Interviewer: A phenylalanine sits among glutamates on a helix of our target, a MobA-like NTP transferase domain-containing protein from Bacillus.

The target sequence is MKKINKSKRFGALILAAGESSRMGKPKQLLSINNETMIQHVIKQVVQAGFNQIILVLGFMDKTVEKSISIKIRKKVEIVRNDQYKKGISSSIKIGIGSFKGDIPVFIFLGDQPIISQKLILEMKTCYLKYQYDAIRNNYNNTPAHPVLLGPKLLKKVDELEGDKGFNTLINKNKISVKNIDNSNDFPIIDIDTQEDYFKFIELKEGYECDQ

The starting minibinder, 69 residues long, is NHLSRKKQTRRAKRRLIRFFLEMYRKGKKVTEEDLERFIQEEGLEDFAPDLKKLYKQYLPAVEFFEGSQ

Backbone model:
């Protein structure tokens, strides 16, 4: 039986409350081409299609929100986490608590702009066919975002504390987990250095030039 | 031809980004003087406004990642 609309079966949570800043500016406010990193992430998530998209903000939340165009902002639900200093678990709890109904949820990070539309589609298809409790992707044998969590695991988010994320829940609970080997054309999955940043920016400018 | 102009502008931006990367690998920052010299030496004066905008856009990112060292 064919599925009519995969986007209606899934939620997306974008975690962007963290205090990863330099010189008083959060990493997700850095420019990628003509937009902020956070706006780039949100656009990629919107493009992938979801029933509900939750964006959790904390550190400098008003500044981060202001950096997002009005058109894009209308496509997400912003949730503010005043307790962001307690660690990522507080943002996960508030974000998951904002979804309507018991749907599986993809977890994205607001400061990780390298997002594969093909991978997201593979994860959606795999979940709909096999009903795993979680689907992770691995890049060079390292767990990476996004991760997809089914309702069974999402009900356990209150077990998280401090800076512990969903991998702690997955490893702690004996649940059905699928690991997908992620292959992408970019040599990294995160932007941690000046070299990573300029390589990513160059790729984006080169793509537009060759088009 | 406006299509050729847009393509030329993006190519000029890529050349500047590569210059940033090359200087970073040498442990050097690109100053405004370096930018002006680059523009003149590469014959990119027609693209100077776009290249100066790009320079200012990425300067905070350079500072961000230097602070993480």
């Amino acid at each position: 039986m064919k599925k009519i609309n995969k986007s209606k079966r899934f939620g997306a949570l974008i975690l962007a409350a963290g205090e990863s800043s330099r010189m008083g500016k959060p990493k997700q406010l850095l420019s990628i081409n003509n937009e902020t990193m956070i706006q780039h992430v949100i656009k990629q998530v919107v493009q992938a299609g979801f029933n509900q998209i939750i964006l959790v903000l904390g550190f400098m939340d008003k500044t981060v929100e202001k950096s997002i165009s009005i058109k894009i902002r209308k496509k997400v639900e912003i949730v503010r986490n005043d307790q962001y200093k307690k660690g990522i678990s507080s943002s996960i709890k508030i974000g998951i608590g904002s979804f309507k109904g018991d749907i599986p949820v993809f977890i994205f990070l607001g400061d990780q702009p390298i997002i594969s539309q093909k991978l997201i589609l593979e994860m959606k298809t795999c979940y709909l066919k096999y009903q795993y409790d979680a689907i992770r992707n691995n890049y060079n044998n390292t767990p990476a975002h996004p991760v997809l969590l089914g309702p069974k695991l999402l009900k356990k988010v209150d077990e998280l504390e401090g800076d512990k994320g969903f991998n702690t829940l997955i490893n702690k609970n004996k649940i059905s987990v699928k690991n997908i080997d992620n292959s992408n054309d970019f040599p990294i999955i995160d932007i941690d250095t000046q070299e990573d940043y300029f390589k990513f920016i160059e790729l984006k400018e080169g793509y537009e030039c060759d088009q | 031809n406006h299509l050729s102009r847009k393509k030329q502008t993006r190519r000029a931006k890529r050349r500047l980004i590569r210059f940033f990367l090359e200087m970073y690998r040498k442990g050097k920052k690109v100053t405004e003087e370096d930018l002006e010299r680059f523009i003149q030496e590469e014959g990119l004066e027609d693209f100077a406004p776009d290249l100066k905008k790009l320079y200012k856009q990425y300067l905070p990112a350079v500072e961000f990642f230097e602070g993480s060292q």

How does the binder meet that ring?

Designer: The ring is target Phe198. Binder Ile17, Phe20 and Leu21 reach it from helix 1, and Tyr58 and Val62 from helix 3. Every structure and binding effect here is a computed estimate, presumably reasonable but not measured.

Interviewer: Does mutating binder Phe47 to Tyr weaken or strengthen the grip?

Designer: Neither, the predicted grip is essentially unchanged. This loop position makes no lasting target contact with either ring, so the added hydroxyl probably has nothing to engage. The starting sequence remains the working design.

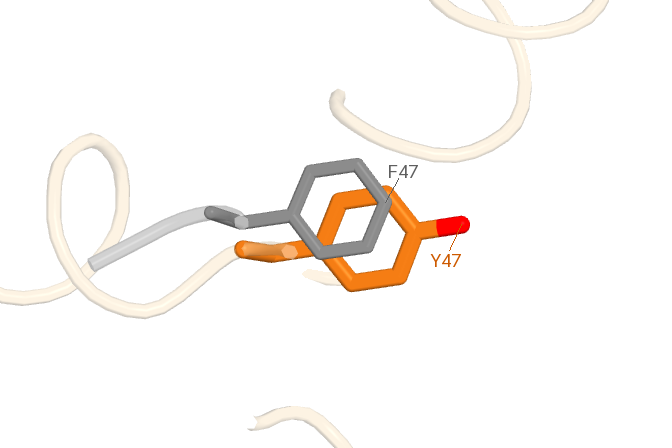
Phe47 to Tyr, with the old side chain gray and the new one orange; target residues, otherwise blue, are too distant to appear. Only one of the repeated predictions is pictured each time, with dashes for its possible hydrogen bonds; the text follows the consensus of the predictions, so the two can differ.

Interviewer: Is Ile17 to Met predicted to improve on the working design?

Designer: No, it is a step backward. Isoleucine lies against target Phe198, Ile201, Glu202 and Glu205, whereas the methionine design has no reliable placement. A longer, more flexible chain may fit this spot less well than a compact, branched one.

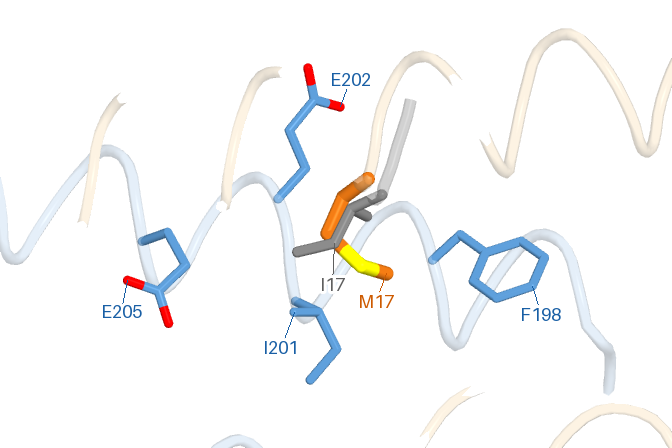
Ile17 to Met, with target Phe198, Ile201, Glu202 and Glu205.

Interviewer: If the binder carried Glu63 to Ala, would binding get stronger?

Designer: Yes, it is predicted to get stronger. This helix 3 glutamate has no steady partner, and alanine only grazes target Met23. Elsewhere, binder Arg14 gains target Cys209 and binder Phe65 gains target Lys27, while binder Tyr58 loses target Ser31. The benefit may be indirect. Ala63 joins the working design.

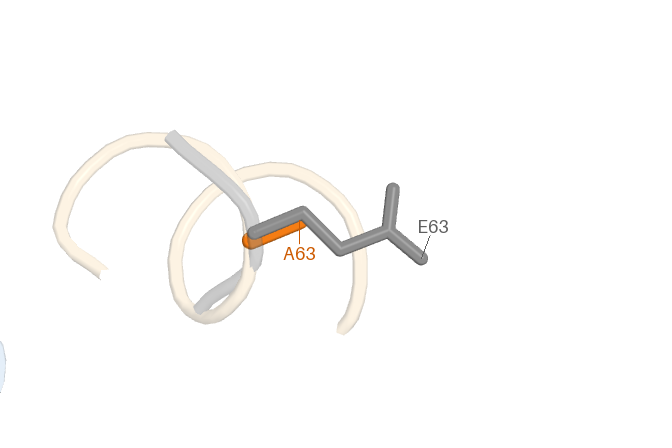
Glu63 to Ala, with no target residue near enough to draw.

Interviewer: What is the predicted consequence of Phe65 to Tyr?

Designer: Decline, and a large one. On helix 3, phenylalanine nestles among target Lys27, Leu30, Ile191, Asp192, Thr193, Gln194 and Tyr197. With tyrosine, no convincing complex emerges. The pocket probably lacks room or a hydrogen-bond partner for the hydroxyl.

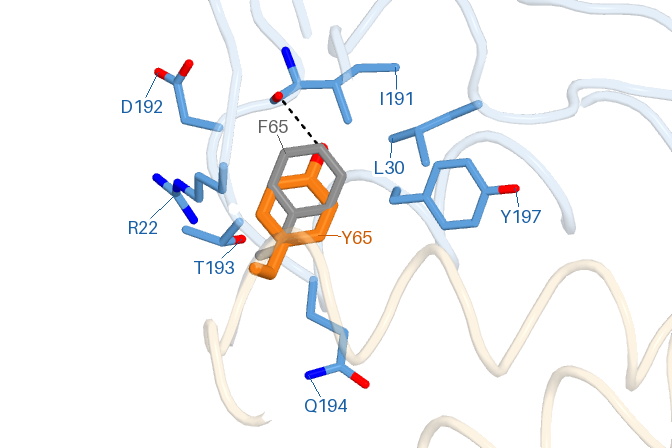
Phe65 to Tyr, with target residues including Leu30, Ile191, Gln194 and Tyr197.

Interviewer: Is the Ala61 to Gly design a weaker or stronger partner?

Designer: Much weaker, the prediction suggests. The alanine methyl rests against target Leu30 and Tyr197, and without it the binder's placement is uncertain. Glycine removes that packing and may also loosen helix 3.

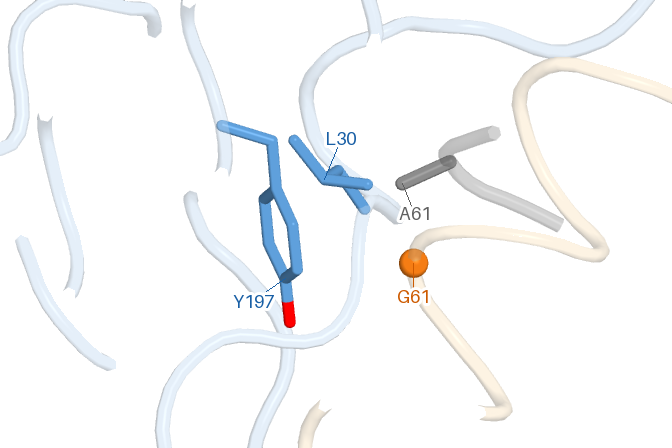
Ala61 to Gly, with target Leu30 and Tyr197.

Interviewer: Does Leu21 to Phe loosen or tighten the grip?

Designer: It loosens the modelled grip greatly. Leucine fits against target Glu195, Phe198 and Lys199, while the phenylalanine design finds no clear binding position. Both are hydrophobic, so the trouble is plausibly the size and shape of the rigid ring.

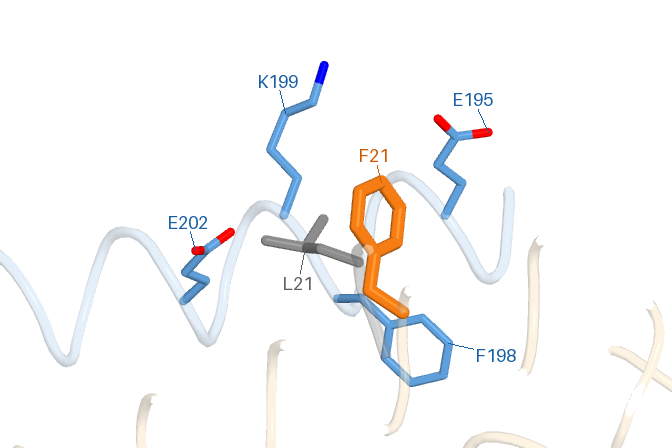
Leu21 to Phe, with target Glu195, Phe198, Lys199 and Glu202.

Interviewer: Is Ser68 to Asp expected to beat the working design?

Designer: No, it falls behind. This loop serine hydrogen-bonds to target Arg22 and the backbone of Asp192, and touches Thr193. Aspartate forms a salt bridge with Arg22 but gives up the other partners. The charge pair apparently does not repay that loss.

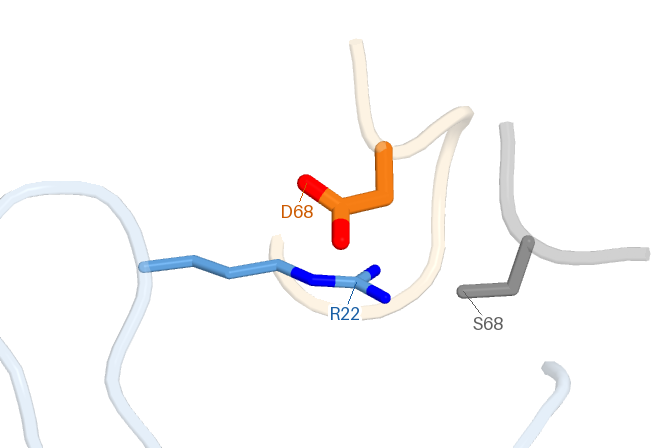
Ser68 to Asp beside target Arg22, with the old binder overlaid on the new pose.

Interviewer: With Arg11 to Tyr, would binding get stronger?

Designer: No, predicted binding stays about the same. This helix 1 arginine only brushes target Cys209, and tyrosine makes no lasting contact, so little seems to be at stake. Arg11 stays.

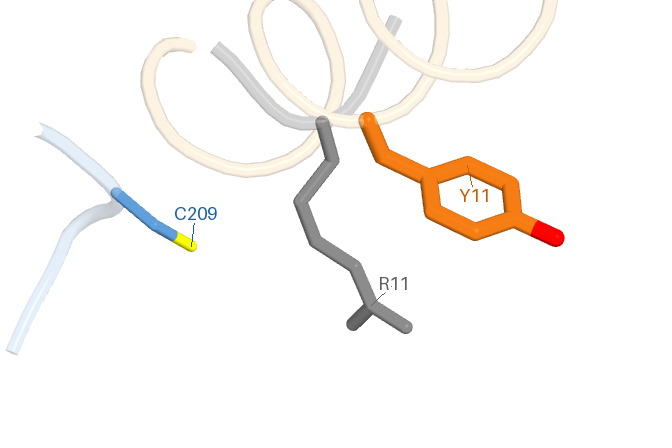
Arg11 to Tyr, with target Cys209.

Interviewer: Sum up the computed effect of Tyr24 to Trp.

Designer: A steep decline. Tyrosine on helix 1 leans on target Gln194 and Phe198, and the tryptophan design cannot be placed with confidence. Its larger ring system may be too bulky here.

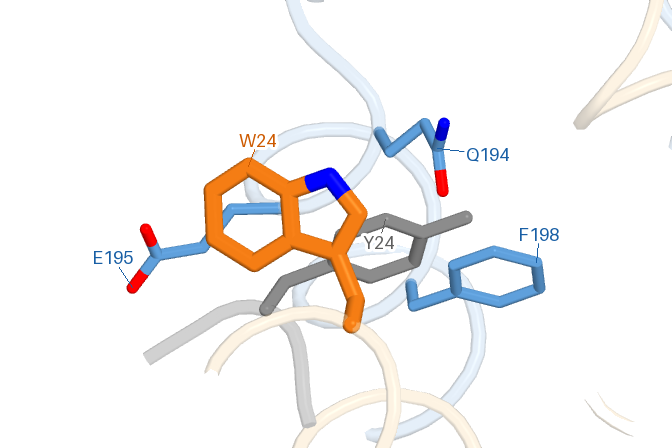
Tyr24 to Trp, with target Gln194, Glu195 and Phe198.

Interviewer: Do Arg11 to Met, Leu21 to Gln and Glu66 to Asp together make a weaker or stronger partner?

Designer: Far weaker, by prediction, with no dependable bound arrangement. Beforehand, Arg11 just skims target Cys209, and Glu66 on helix 3 just skims target Gln194. Leu21 is more engaged, so putting polar glutamine beside target Phe198 is my main suspect, though the mutations are not separated.

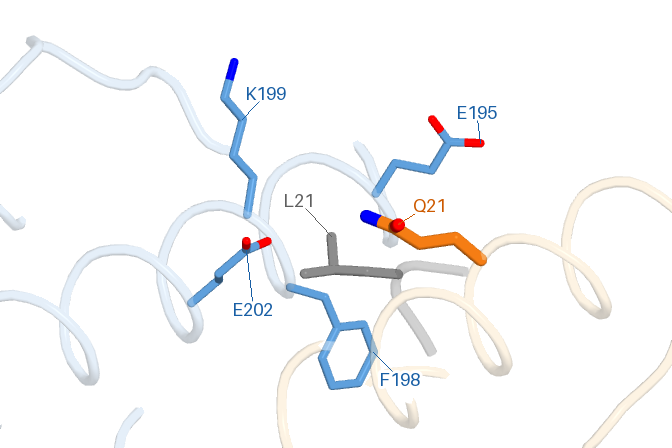
Leu21 to Gln, with target Glu195, Phe198, Lys199 and Glu202.

Interviewer: Does Phe20 to Arg weaken or strengthen the hold?

Designer: It weakens the predicted hold. Arginine still touches target Phe198, but binder Tyr24 shifts from that ring to target Glu195, and binder Ile17 loses target Glu205, among other rearrangements. A charged chain probably covers an aromatic surface less well than another ring does.

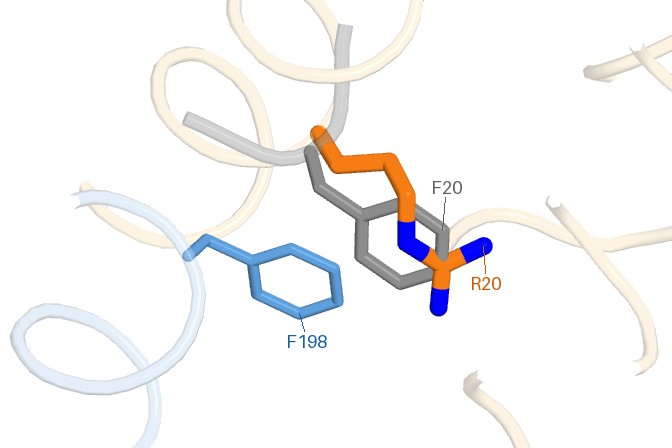
Phe20 to Arg, with target Phe198.

Interviewer: Is the combination of Arg10 to Trp, Ile17 to Tyr and Leu21 to Lys a predicted improvement?

Designer: No, a long step backward. In the working design, Arg10 meets target Cys209, Ile17 meets target Ile201, Glu202 and Glu205, and Leu21 meets target Glu195, Phe198 and Lys199. The new design has no trustworthy placement. Bulk at 17 or a positive charge near Lys199 could be responsible, but neither is isolated.

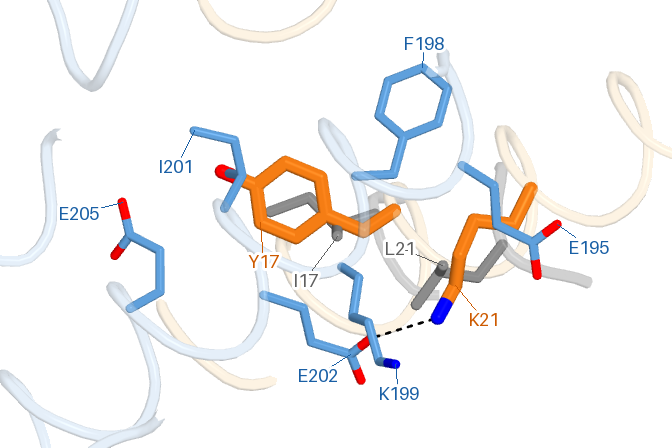
Ile17 to Tyr and Leu21 to Lys, with target residues including Phe198, Lys199 and Ile201.

Interviewer: If the binder carried Pro60 to Arg, would it bind more strongly?

Designer: Yes, stronger binding is predicted. Proline scarcely reaches target Lys25 and Leu30, whereas arginine hydrogen-bonds to Ser31 and Asn34 in a target loop. Its long, polar side chain seems to suit that loop, and removing proline may also steady helix 3. Arg60 is carried forward with Ala63.

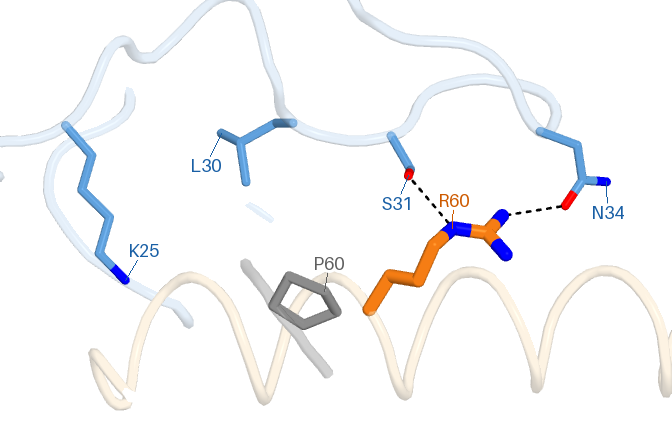
Pro60 to Arg, with target Lys25, Leu30, Ser31 and Asn34.

Interviewer: Give me a word for the modelled effect of Arg18 to Leu, Arg60 to Glu and Val62 to Lys.

Designer: Decline, a sharp one. Leu18 on helix 1 still touches target Glu202 but cannot keep the salt bridge. Glu60 keeps a hydrogen bond to target Ser31, loses Asn34, and gains contact with Leu30 and a salt bridge with Lys25. Lys62 presses on target Gln194, which valine only grazes. The lost polar links may outweigh the gains, but no single mutation can be blamed.

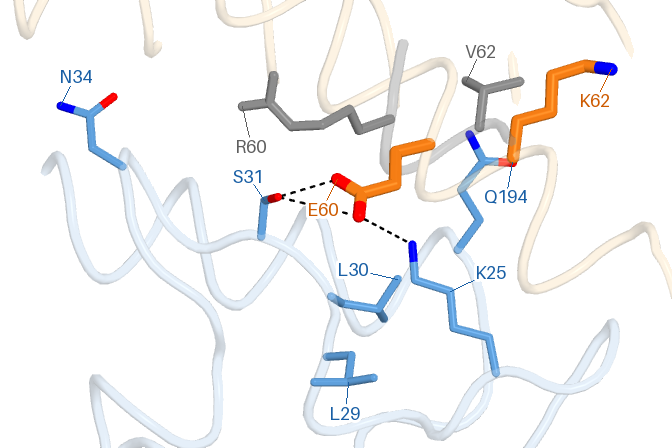
Arg60 to Glu and Val62 to Lys, with target residues including Lys25, Ser31, Asn34 and Gln194.

Interviewer: Does Leu54 to Met make a weaker or stronger partner?

Designer: Apparently neither, going by the prediction. This helix 3 leucine has no steady target contact, and methionine only just reaches target Glu205, probably too lightly to matter. Leu54 stays.

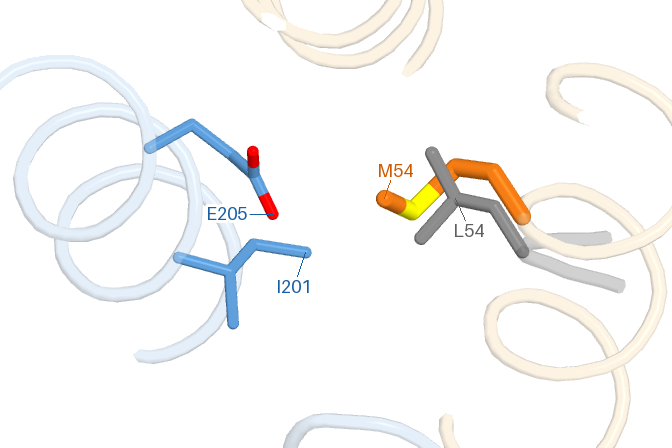
Leu54 to Met, with target Ile201 and Glu205.

Interviewer: Do Arg10 to His, Arg14 to Ile and Ile17 to Val weaken or strengthen the grip?

Designer: They strengthen the predicted grip, and all are kept. Along helix 1, His10 stays against target Glu208 and Cys209, trading arginine's salt bridge and backbone hydrogen bond with Glu208 for a hydrogen bond to Glu205. Ile14 keeps contact with target Glu205 but loses Gly206 and the polar links to Glu202. Val17 retains target Phe198, Ile201 and Glu202. These contacts do not readily explain the gain, and the credit belongs to the set.

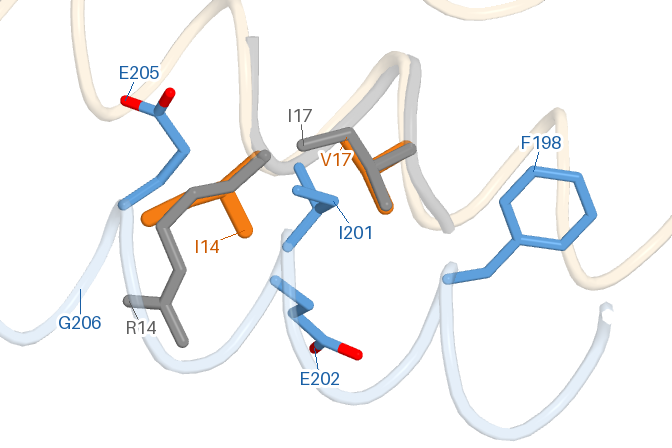
Ile17 to Val and Arg14 to Ile, with target Phe198, Ile201, Glu202, Glu205 and Gly206.

Interviewer: Which design is best overall?

Designer: That one, carrying Arg10 to His, Arg14 to Ile, Ile17 to Val, Pro60 to Arg and Glu63 to Ala. It is predicted to be far better than the start, with a confidently modelled interface.

Its sequence is NHLSRKKQTHRAKIRLVRFFLEMYRKGKKVTEEDLERFIQEEGLEDFAPDLKKLYKQYLRAVAFFEGSQ

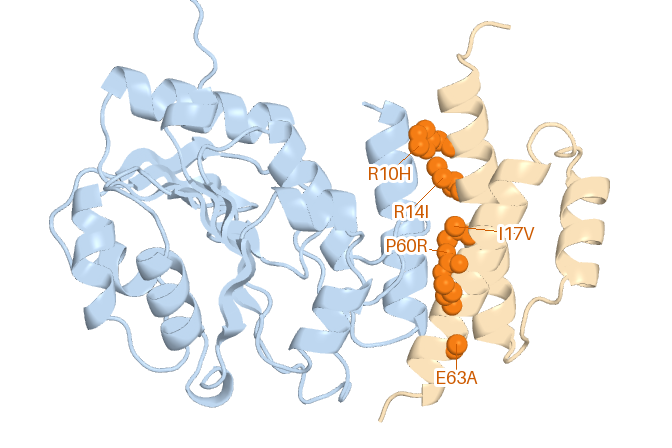
The whole final complex, with the target pale blue, the binder pale orange and side chains that differ from the start as orange spheres.

Interviewer: What does this target want from a binder?

Designer: The predictions favor closely fitted hydrophobic side chains. Around target Phe198, that means a compact, branched residue at binder position 17, phenylalanine at 20, leucine at 21 and tyrosine at 24. Against target Leu30 and Tyr197, it means alanine at binder position 61 and phenylalanine at 65.

At the edges, they favor binder Arg60 hydrogen-bonding to target Ser31 and Asn34, and alanine over glutamate at 63. The best design also pairs binder Arg18 and Arg25 with target Glu202 and Glu195, while binder His10, Ile14 and Val17 are supported only as a group.

They argue against larger side chains at 21, 24 or 65, methionine at 17, glycine at 61, aspartate at 68, and charged or polar replacements for the hydrophobic residues covering target Phe198.